Engineer: The target is peptidyl-tRNA hydrolase: MCTEARRYVYILVRKDLELKDIIVQTAHASYESAKEFKNNADRTSIIVLEVKDLYKLNDAKSYLNSNGINWTVYTEKSLGFGETAISTEALNNEQRKIMRKFQLLKV

The starting minibinder is: DEEELKKFVKESLKKLRLLLKKDKELALYIAMLLIALAAMAKTGKSEGEFEVEMADSKGRKVRLRMNYNYDIDHIKKIIKKV

Backbone model:
């Protein structure tokens, strides 16, 4: 009986928001991943990445689809932001290579 | 229980906005705690480890690692003091 290895949930959040909003949208995206995708790992790393704007967020969706990575989107309707972040299913170590093209959220 | 945690996270995010103006380093630490807490609130696990990773203003990796049971209570105490 093996325990689950470490899994990695990636969040891509739009950087064209104020920092306070970026953090809030990131927290929502982390919740959405946990809601949408089952993760049996004993240890989970949440890696927060940035994308420039909505267009790059949509590009990221296509990129993830092309690489067979499931994702969910968070939409912030109340502030007029629309789609602000996406988050992935819990990835294994091999799948992390796919995410290396993105940069960590710089705060 | 889950609803209480969601409310706590929401209220804590309001405090974070004010803290970002006063102490960015502490605000980043609290932000990572809240991101992990939001994920933990949905998982329903009684114990486990979460780690959050992002970058500081100079591009250096910043990691926060927490255990579910103990860190939640500790996080609440830290945020209440802010």
């Amino acid at each position: 009986m093996c325990t689950e290895a470490r899994r990695y949930v990636y969040i891509l959040v739009r950087k064209d928001l104020e920092l306070k909003d970026i953090i809030v949208q990131t927290a929502h995206a982390s919740y959405e991943s946990a809601k949408e995708f089952k993760n049996n790992a004993d240890r989970t790393s949440i890696i927060v990445l940035e994308v420039k704007d909505l267009y790059k967020l949509n590009d990221a969706k296509s990129y993830l689809n092309s690489n067979g990575i499931n994702w969910t989107v968070y939409t912030e309707k109340s502030l007029g932001f629309g789609e602000t972040a996406i988050s992935t299913e819990a990835l294994n170590n091999e799948q992390r290579k796919i995410m290396r093209k993105f940069q960590l959220l710089k705060v | 229980d889950e609803e209480e945690l969601k409310k706590f996270v929401k209220e804590s995010l309001k405090k974070l906005r004010l803290l970002l103006k006063k102490d960015k380093e502490l605000a980043l630490y609290i932000a990572m705690l809240l991101i992990a807490l939001a994920a933990m609130a949905k998982t329903g696990k009684s114990e486990g480890e979460f780690e959050v990773e992002m970058a500081d203003s100079k591009g250096r990796k910043v990691r926060l690692r927490m255990n579910y049971n103990y860190d939640i209570d500790h996080i609440k105490k830290i945020i209440k003091k802010v």

Analyst: Every structure and binding outcome here is a computed prediction, not a measurement.

Engineer: What does Leu13→Arg + Ala39→Phe do to the binder?

Analyst: Predicted affinity holds level. In helix 2, alanine meets only target Ser30, whereas phenylalanine also reaches Val9, Ala34, Thr44 and Ile46. In helix 1, Arg13 gives up leucine's contact with target Val24, so the effects may cancel. The starting design remains our template.

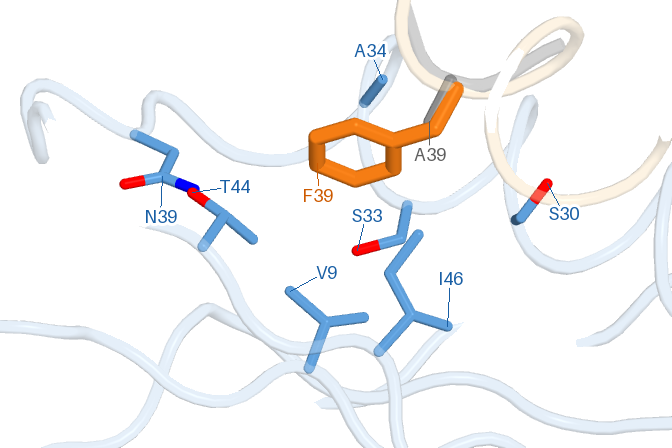
Ala39→Phe near target Val9, Ser30, Ala34 and Ile46, with the old side chain gray, the new orange and target residues blue. The close-ups each come from a single predicted structure, whose polar contacts are dashed; the text counts only contacts that most of the models share.

Engineer: And Lys42→Arg + Phe50→Leu?

Analyst: Predicted binding is about the same, so the template stays. Arg42, in helix 2, lies against target Tyr31, Ala34 and Lys35 as lysine does. Leu50, in strand 1, keeps target Thr44 but loses Ile46.

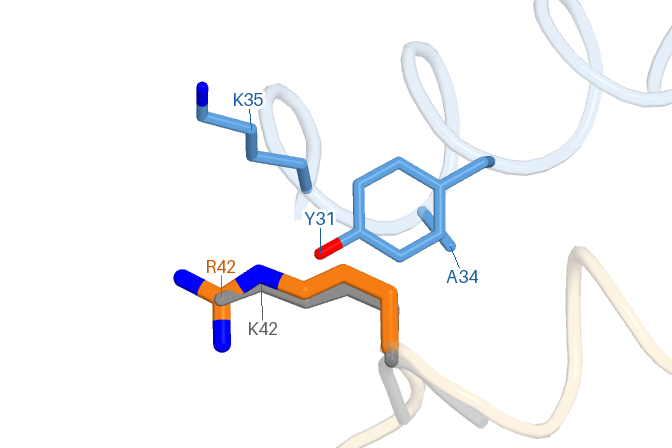
Lys42→Arg beside target Tyr31, Ala34 and Lys35.

Engineer: How about Leu13→Ile + Ala39→Lys + Gly48→Ala?

Analyst: Predicted affinity falls, and the mutant is dropped. Ile13 still meets target Val24, and loop position 48 still only grazes Asp42. Lys39 trades target Ser30 for Ala34 and Ile46, nonpolar neighbors that may suit a charge poorly.

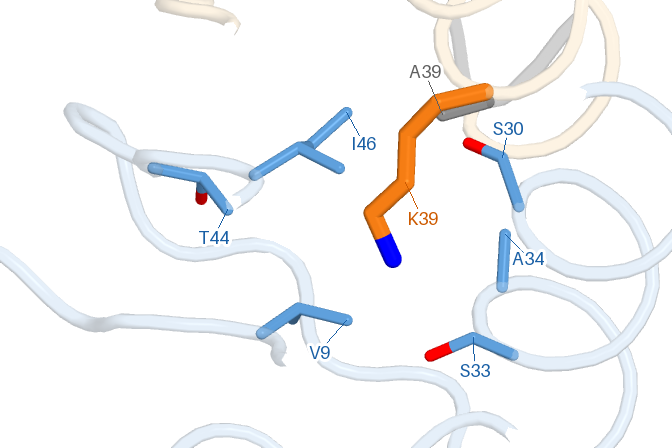
Ala39→Lys near target Ser30, Ala34 and Ile46.

Engineer: What follows from Lys24→Glu + Lys61→Glu?

Analyst: A predicted loss, so neither is kept. In helix 2, Lys24 donates a hydrogen bond to target Val107's backbone, which glutamate cannot do. Glu61, in strand 2, still touches target Leu104, making position 24 the likelier cause.

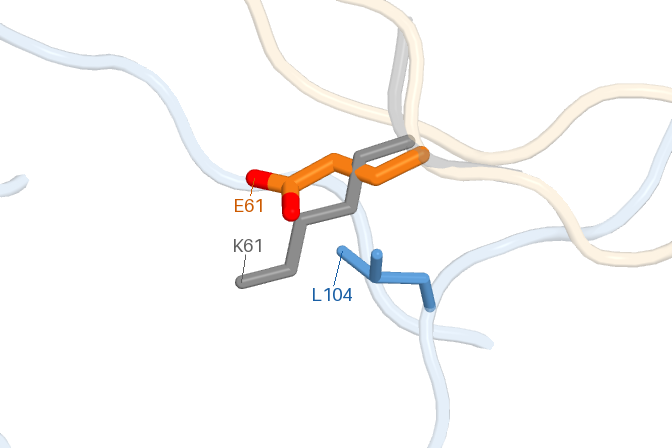
Lys61→Glu next to target Leu104.

Engineer: What about Lys45→Met + Glu53→Asp?

Analyst: Predicted binding is weaker, and the template stands. In the loop, Met45 swaps hydrogen bonds to the backbone of target Asn39 and Ala41 for simple contact with Ala41 and Asp42. In strand 1, the shorter Asp53 keeps its backbone pairing and target Ile47 but loses Leu104. Either could matter.

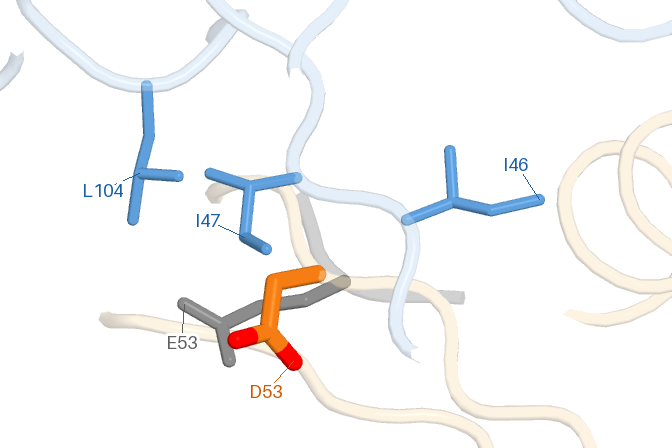
Glu53→Asp near target Ile46, Ile47 and Leu104.

Engineer: Suppose we take Glu49→Gln + Glu51→Tyr.

Analyst: Predicted affinity falls sharply, with no reliable placement of the binder, so we discard it. Both strand 1 glutamates form salt bridges with target Arg6, and Glu51 also hydrogen-bonds to Ser45. Removing both charges plausibly unsettles the pairing of binder and target strands.

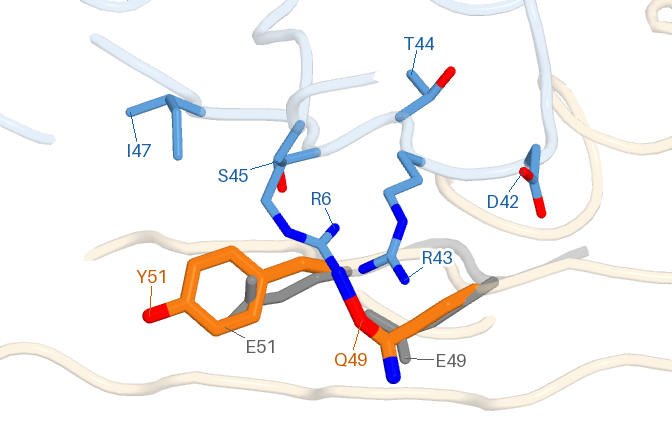
Glu49→Gln + Glu51→Tyr near target Arg6, Arg43 and Ser45.

Engineer: And Ala31→Asp + Glu49→Asp?

Analyst: This is a predicted loss, and is not kept. Asp49 preserves the bridge to target Arg6, though its backbone bonding shifts. Asp31, in helix 2, puts a charge against nonpolar target Ile23, which may explain why helix 1 loses contacts with target Lys20, Ile23 and Val24.

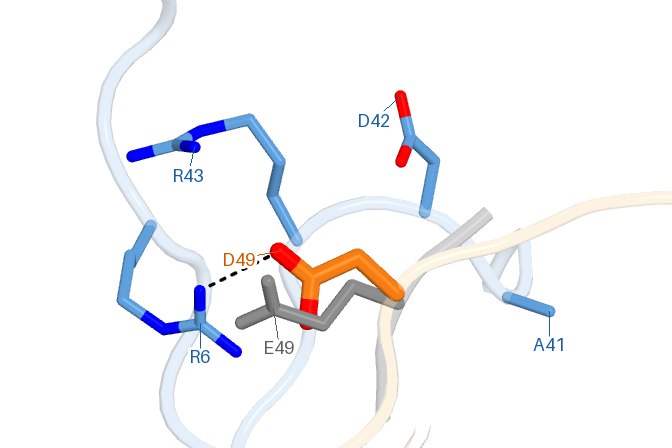
Glu49→Asp beside target Arg6, Asp42 and Arg43.

Engineer: How does Leu13→Arg + Ile35→Lys fare?

Analyst: Predicted binding is far weaker and the bound arrangement uncertain, so the template stays. Ile35, in helix 2, nestles against target Thr26, Ala27 and Ile46. Since Arg13 is tolerated in the first mutant, burying a lysine here is the likelier problem.

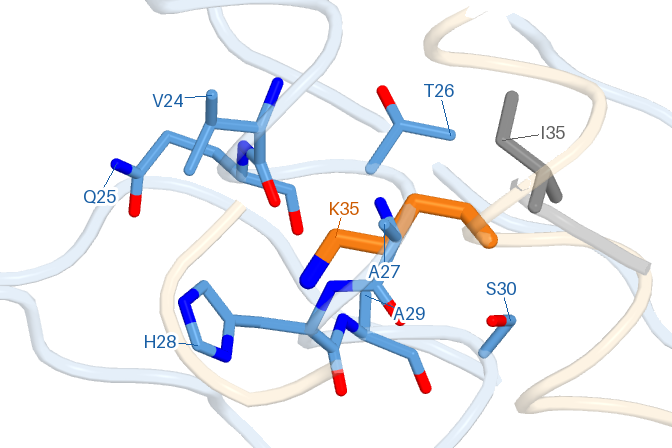
Ile35→Lys, laid onto the earlier design's pose, near target Thr26, Ala27 and Ser30.

Engineer: What of Lys42→Ala + Glu53→Ile?

Analyst: Predicted affinity rises, making this the template. Ala42 retains target Tyr31, Ala34 and Lys35 while removing a positive charge beside that lysine. Ile53 keeps the backbone pairing and offers target Ile47 and Leu104 a nonpolar partner. Binder Met54 also gains target Leu105. Either change could be responsible.

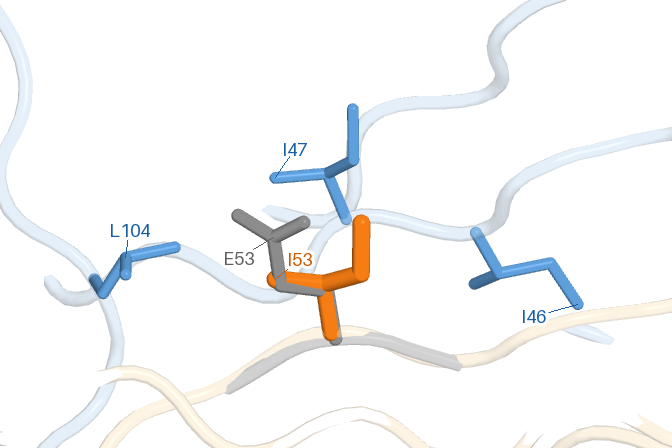
Glu53→Ile beside target Ile46, Ile47 and Leu104.

Engineer: Then Leu20→Gly + Phe50→Ser + Asp56→Phe?

Analyst: A large predicted loss, with no dependable docking, so it is set aside. Glycine removes the helix 1 side chain resting on target Leu19 and Lys20, and serine removes the ring against Thr44 and Ile46. Phe56 adds bulk in strand 1, where aspartate only brushes target Lys106 and Val107. The causes cannot be separated.

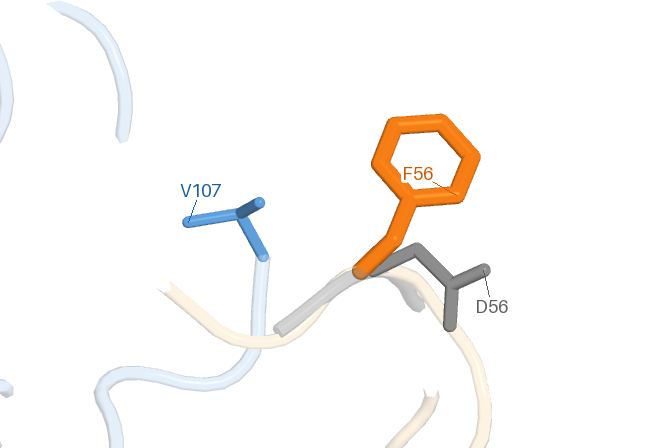
Asp56→Phe near target Val107.

Engineer: What happens with Ala39→Phe + Phe50→Ile?

Analyst: Predicted binding is stronger, and both enter the template. Phe39 reaches target Val9, Ser30, Ala34, Thr44 and Ile46, filling space alanine leaves open. Ile50 keeps Ile46 but releases Thr44. Phe39 brings no net predicted gain in the first mutant, so its value may depend on accompanying changes.

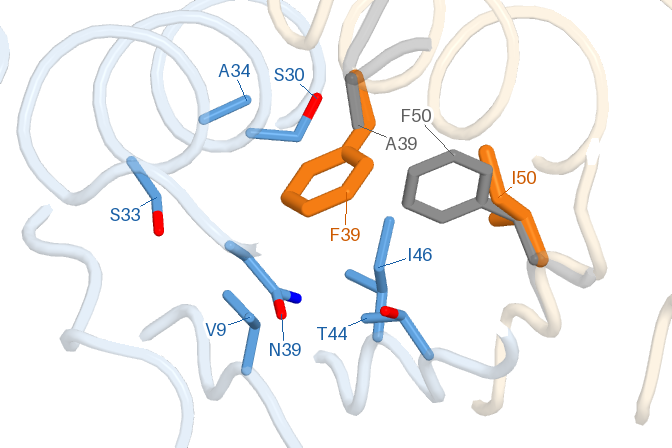
Ala39→Phe + Phe50→Ile around target Val9, Ala34, Thr44 and Ile46.

Engineer: And Arg17→Tyr + Ser57→Val?

Analyst: Predicted affinity hardly moves, and neither is adopted. Tyr17, in helix 1, keeps contact with target Lys20 without arginine's like charge, but binder Leu20 loses target Leu19 and Lys20, perhaps offsetting that. Loop position 57 still just skims target Lys106 and Val107.

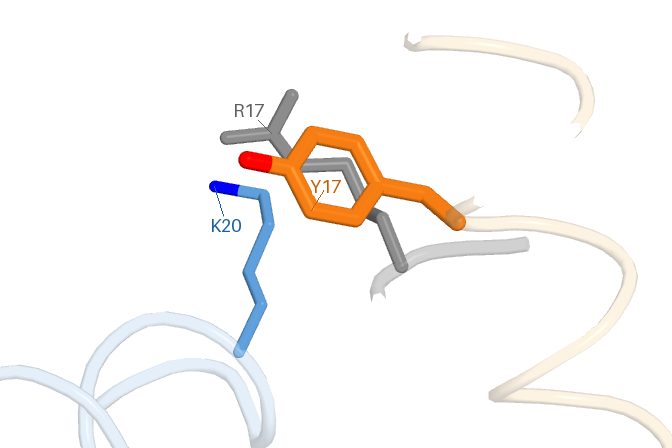
Arg17→Tyr beside target Lys20.

Engineer: Next, Glu2→Asp + Lys6→Glu + Leu34→Ile?

Analyst: Predicted binding is essentially unchanged, as is the template. In helix 1, Glu2's hydrogen bond and Lys6's contact with target Tyr31 both vanish, suggesting they contribute little. Position 34, in helix 2, remains marginal to target Ala27.

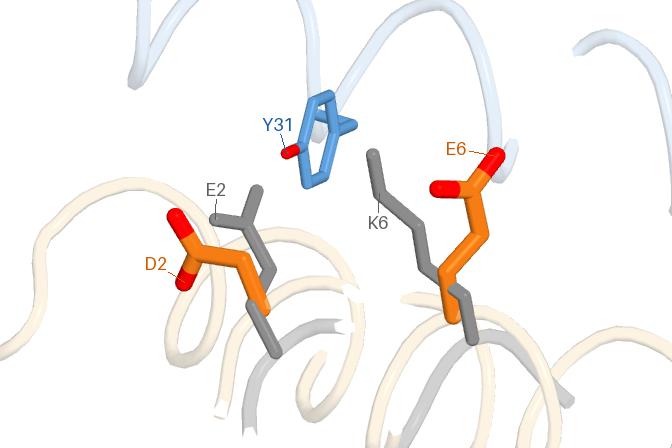
Glu2→Asp + Lys6→Glu near target Tyr31.

Engineer: What about Lys6→Tyr + Ala38→Phe + Glu49→Phe?

Analyst: No predicted gain or loss, so the template stays. Tyr6 loses target Tyr31, while Phe38, in helix 2, extends from target Ala27 to His28 and Tyr31. Phe49 keeps the backbone pairing but forfeits its bridge to target Arg6. That bridge seems dispensable here, perhaps because Glu51 remains or Phe38 compensates.

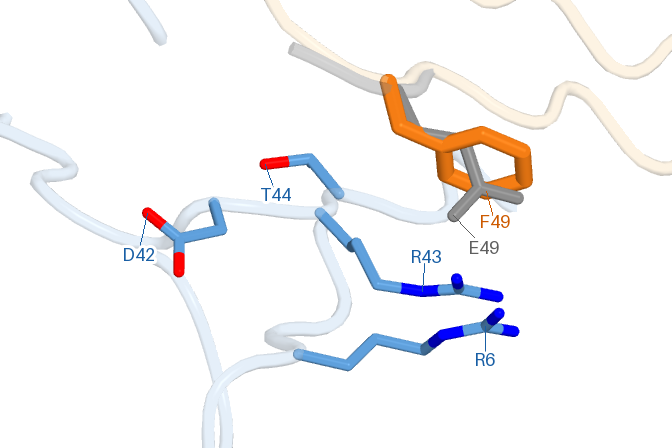
Glu49→Phe near target Arg6, Asp42, Arg43 and Thr44.

Engineer: And Ile35→Asn + Phe39→Thr + Ala42→Ile?

Analyst: Predicted affinity drops steeply, and the mutant is discarded. Asn35 hydrogen-bonds to target Ser30 and keeps Ile46 but loses Thr26 and Ala27. Thr39 makes none of phenylalanine's contacts, and Ile42 loses target Tyr31. Stripping helix 2 of so much nonpolar contact probably explains it.

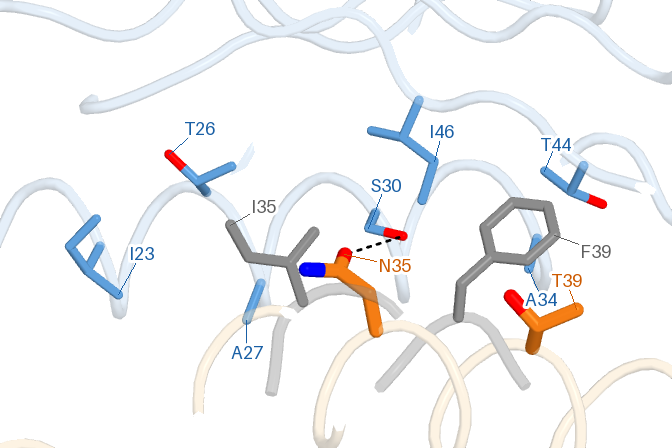
Ile35→Asn + Phe39→Thr near target Thr26, Ala27, Ser30 and Ile46.

Engineer: What does Ser46→Lys + Ile50→Glu do?

Analyst: It gives a predicted gain and becomes the template. Glu50 exchanges contact with target Ile46 for hydrogen bonds to Thr44's side chain and backbone, so this site apparently accepts a polar partner. Loop position 46 has no lasting target contact before or after, so contacts do not explain any part it plays.

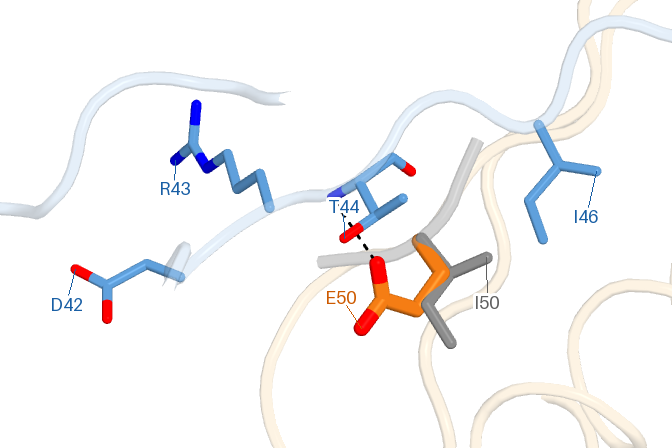
Ile50→Glu near target Arg43, Thr44 and Ile46.

Engineer: And Val9→Leu + Leu13→Arg + Ala31→Gly?

Analyst: Predicted binding is stronger, and all three are kept. In helix 1, Leu9 reaches target Ala27 and His28, which valine does not. Arg13 leaves Ala27 to bridge with target Asp21 and lie along Val24, Leu79 and like-charged Lys20. Gly31 retains only faint contact with target Ile23, and binder Glu2 gains a bridge to target Lys35. Arg13 makes no stable contact in the first mutant, so its partners may help position it.

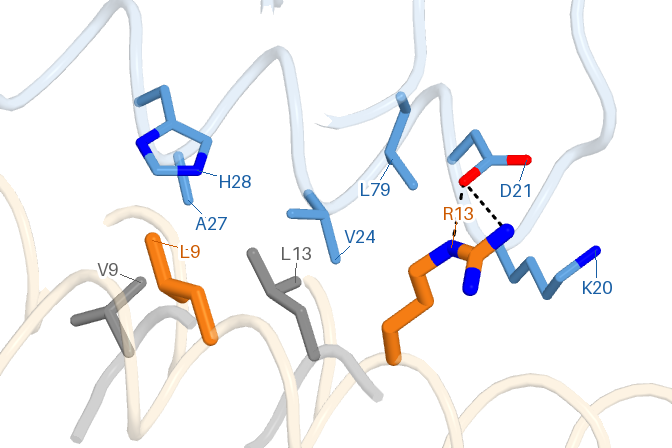
Val9→Leu + Leu13→Arg near target Asp21, Val24, Ala27 and His28, with the old binder laid onto the new pose.

Engineer: Which design comes out best overall?

Analyst: That last mutant, whose predicted binding is far stronger than the start's. It carries Val9→Leu + Leu13→Arg + Ala31→Gly + Ala39→Phe + Lys42→Ala + Ser46→Lys + Phe50→Glu + Glu53→Ile: DEEELKKFLKESRKKLRLLLKKDKELALYIGMLLIALAFMAATGKKEGEEEVIMADSKGRKVRLRMNYNYDIDHIKKIIKKV

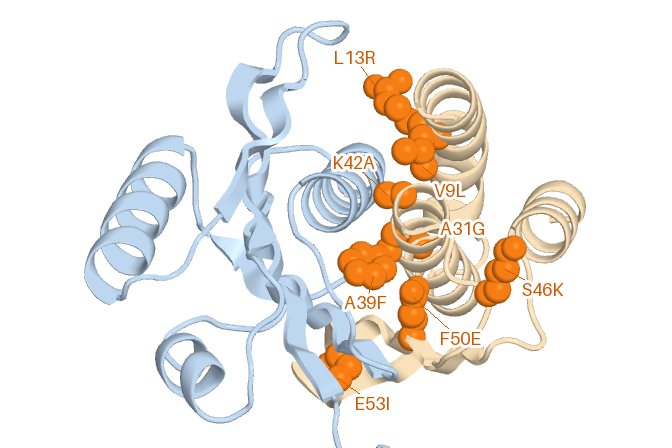
The final complex, with the target pale blue, the binder pale orange and side chains that differ from the start as orange spheres.

Engineer: So what does this target want from a binder?

Analyst: The predictions favor a strand paired with the target's backbone from Asp42 to Val48, with an acidic side chain toward target Arg6, as binder Glu51 supplies, and nonpolar Ile53 over target Ile47 and Leu104. Binder Glu50 suits target Thr44, and Lys45 bonds to the neighboring loop.

On helix 2, they favor nonpolar Ile35 against target Thr26 and Ala27, aromatic Phe39 between target Val9, Ala34 and Ile46, and small residues at 31 and 42. On helix 1, they favor Leu9 by target His28, Arg13 toward target Asp21 and Leu20 against target Leu19.

They disfavor polar residues at binder position 35, charges at 31 or 39, and removing both acids at 49 and 51. Because changes always come in groups, each single-position preference remains an inference.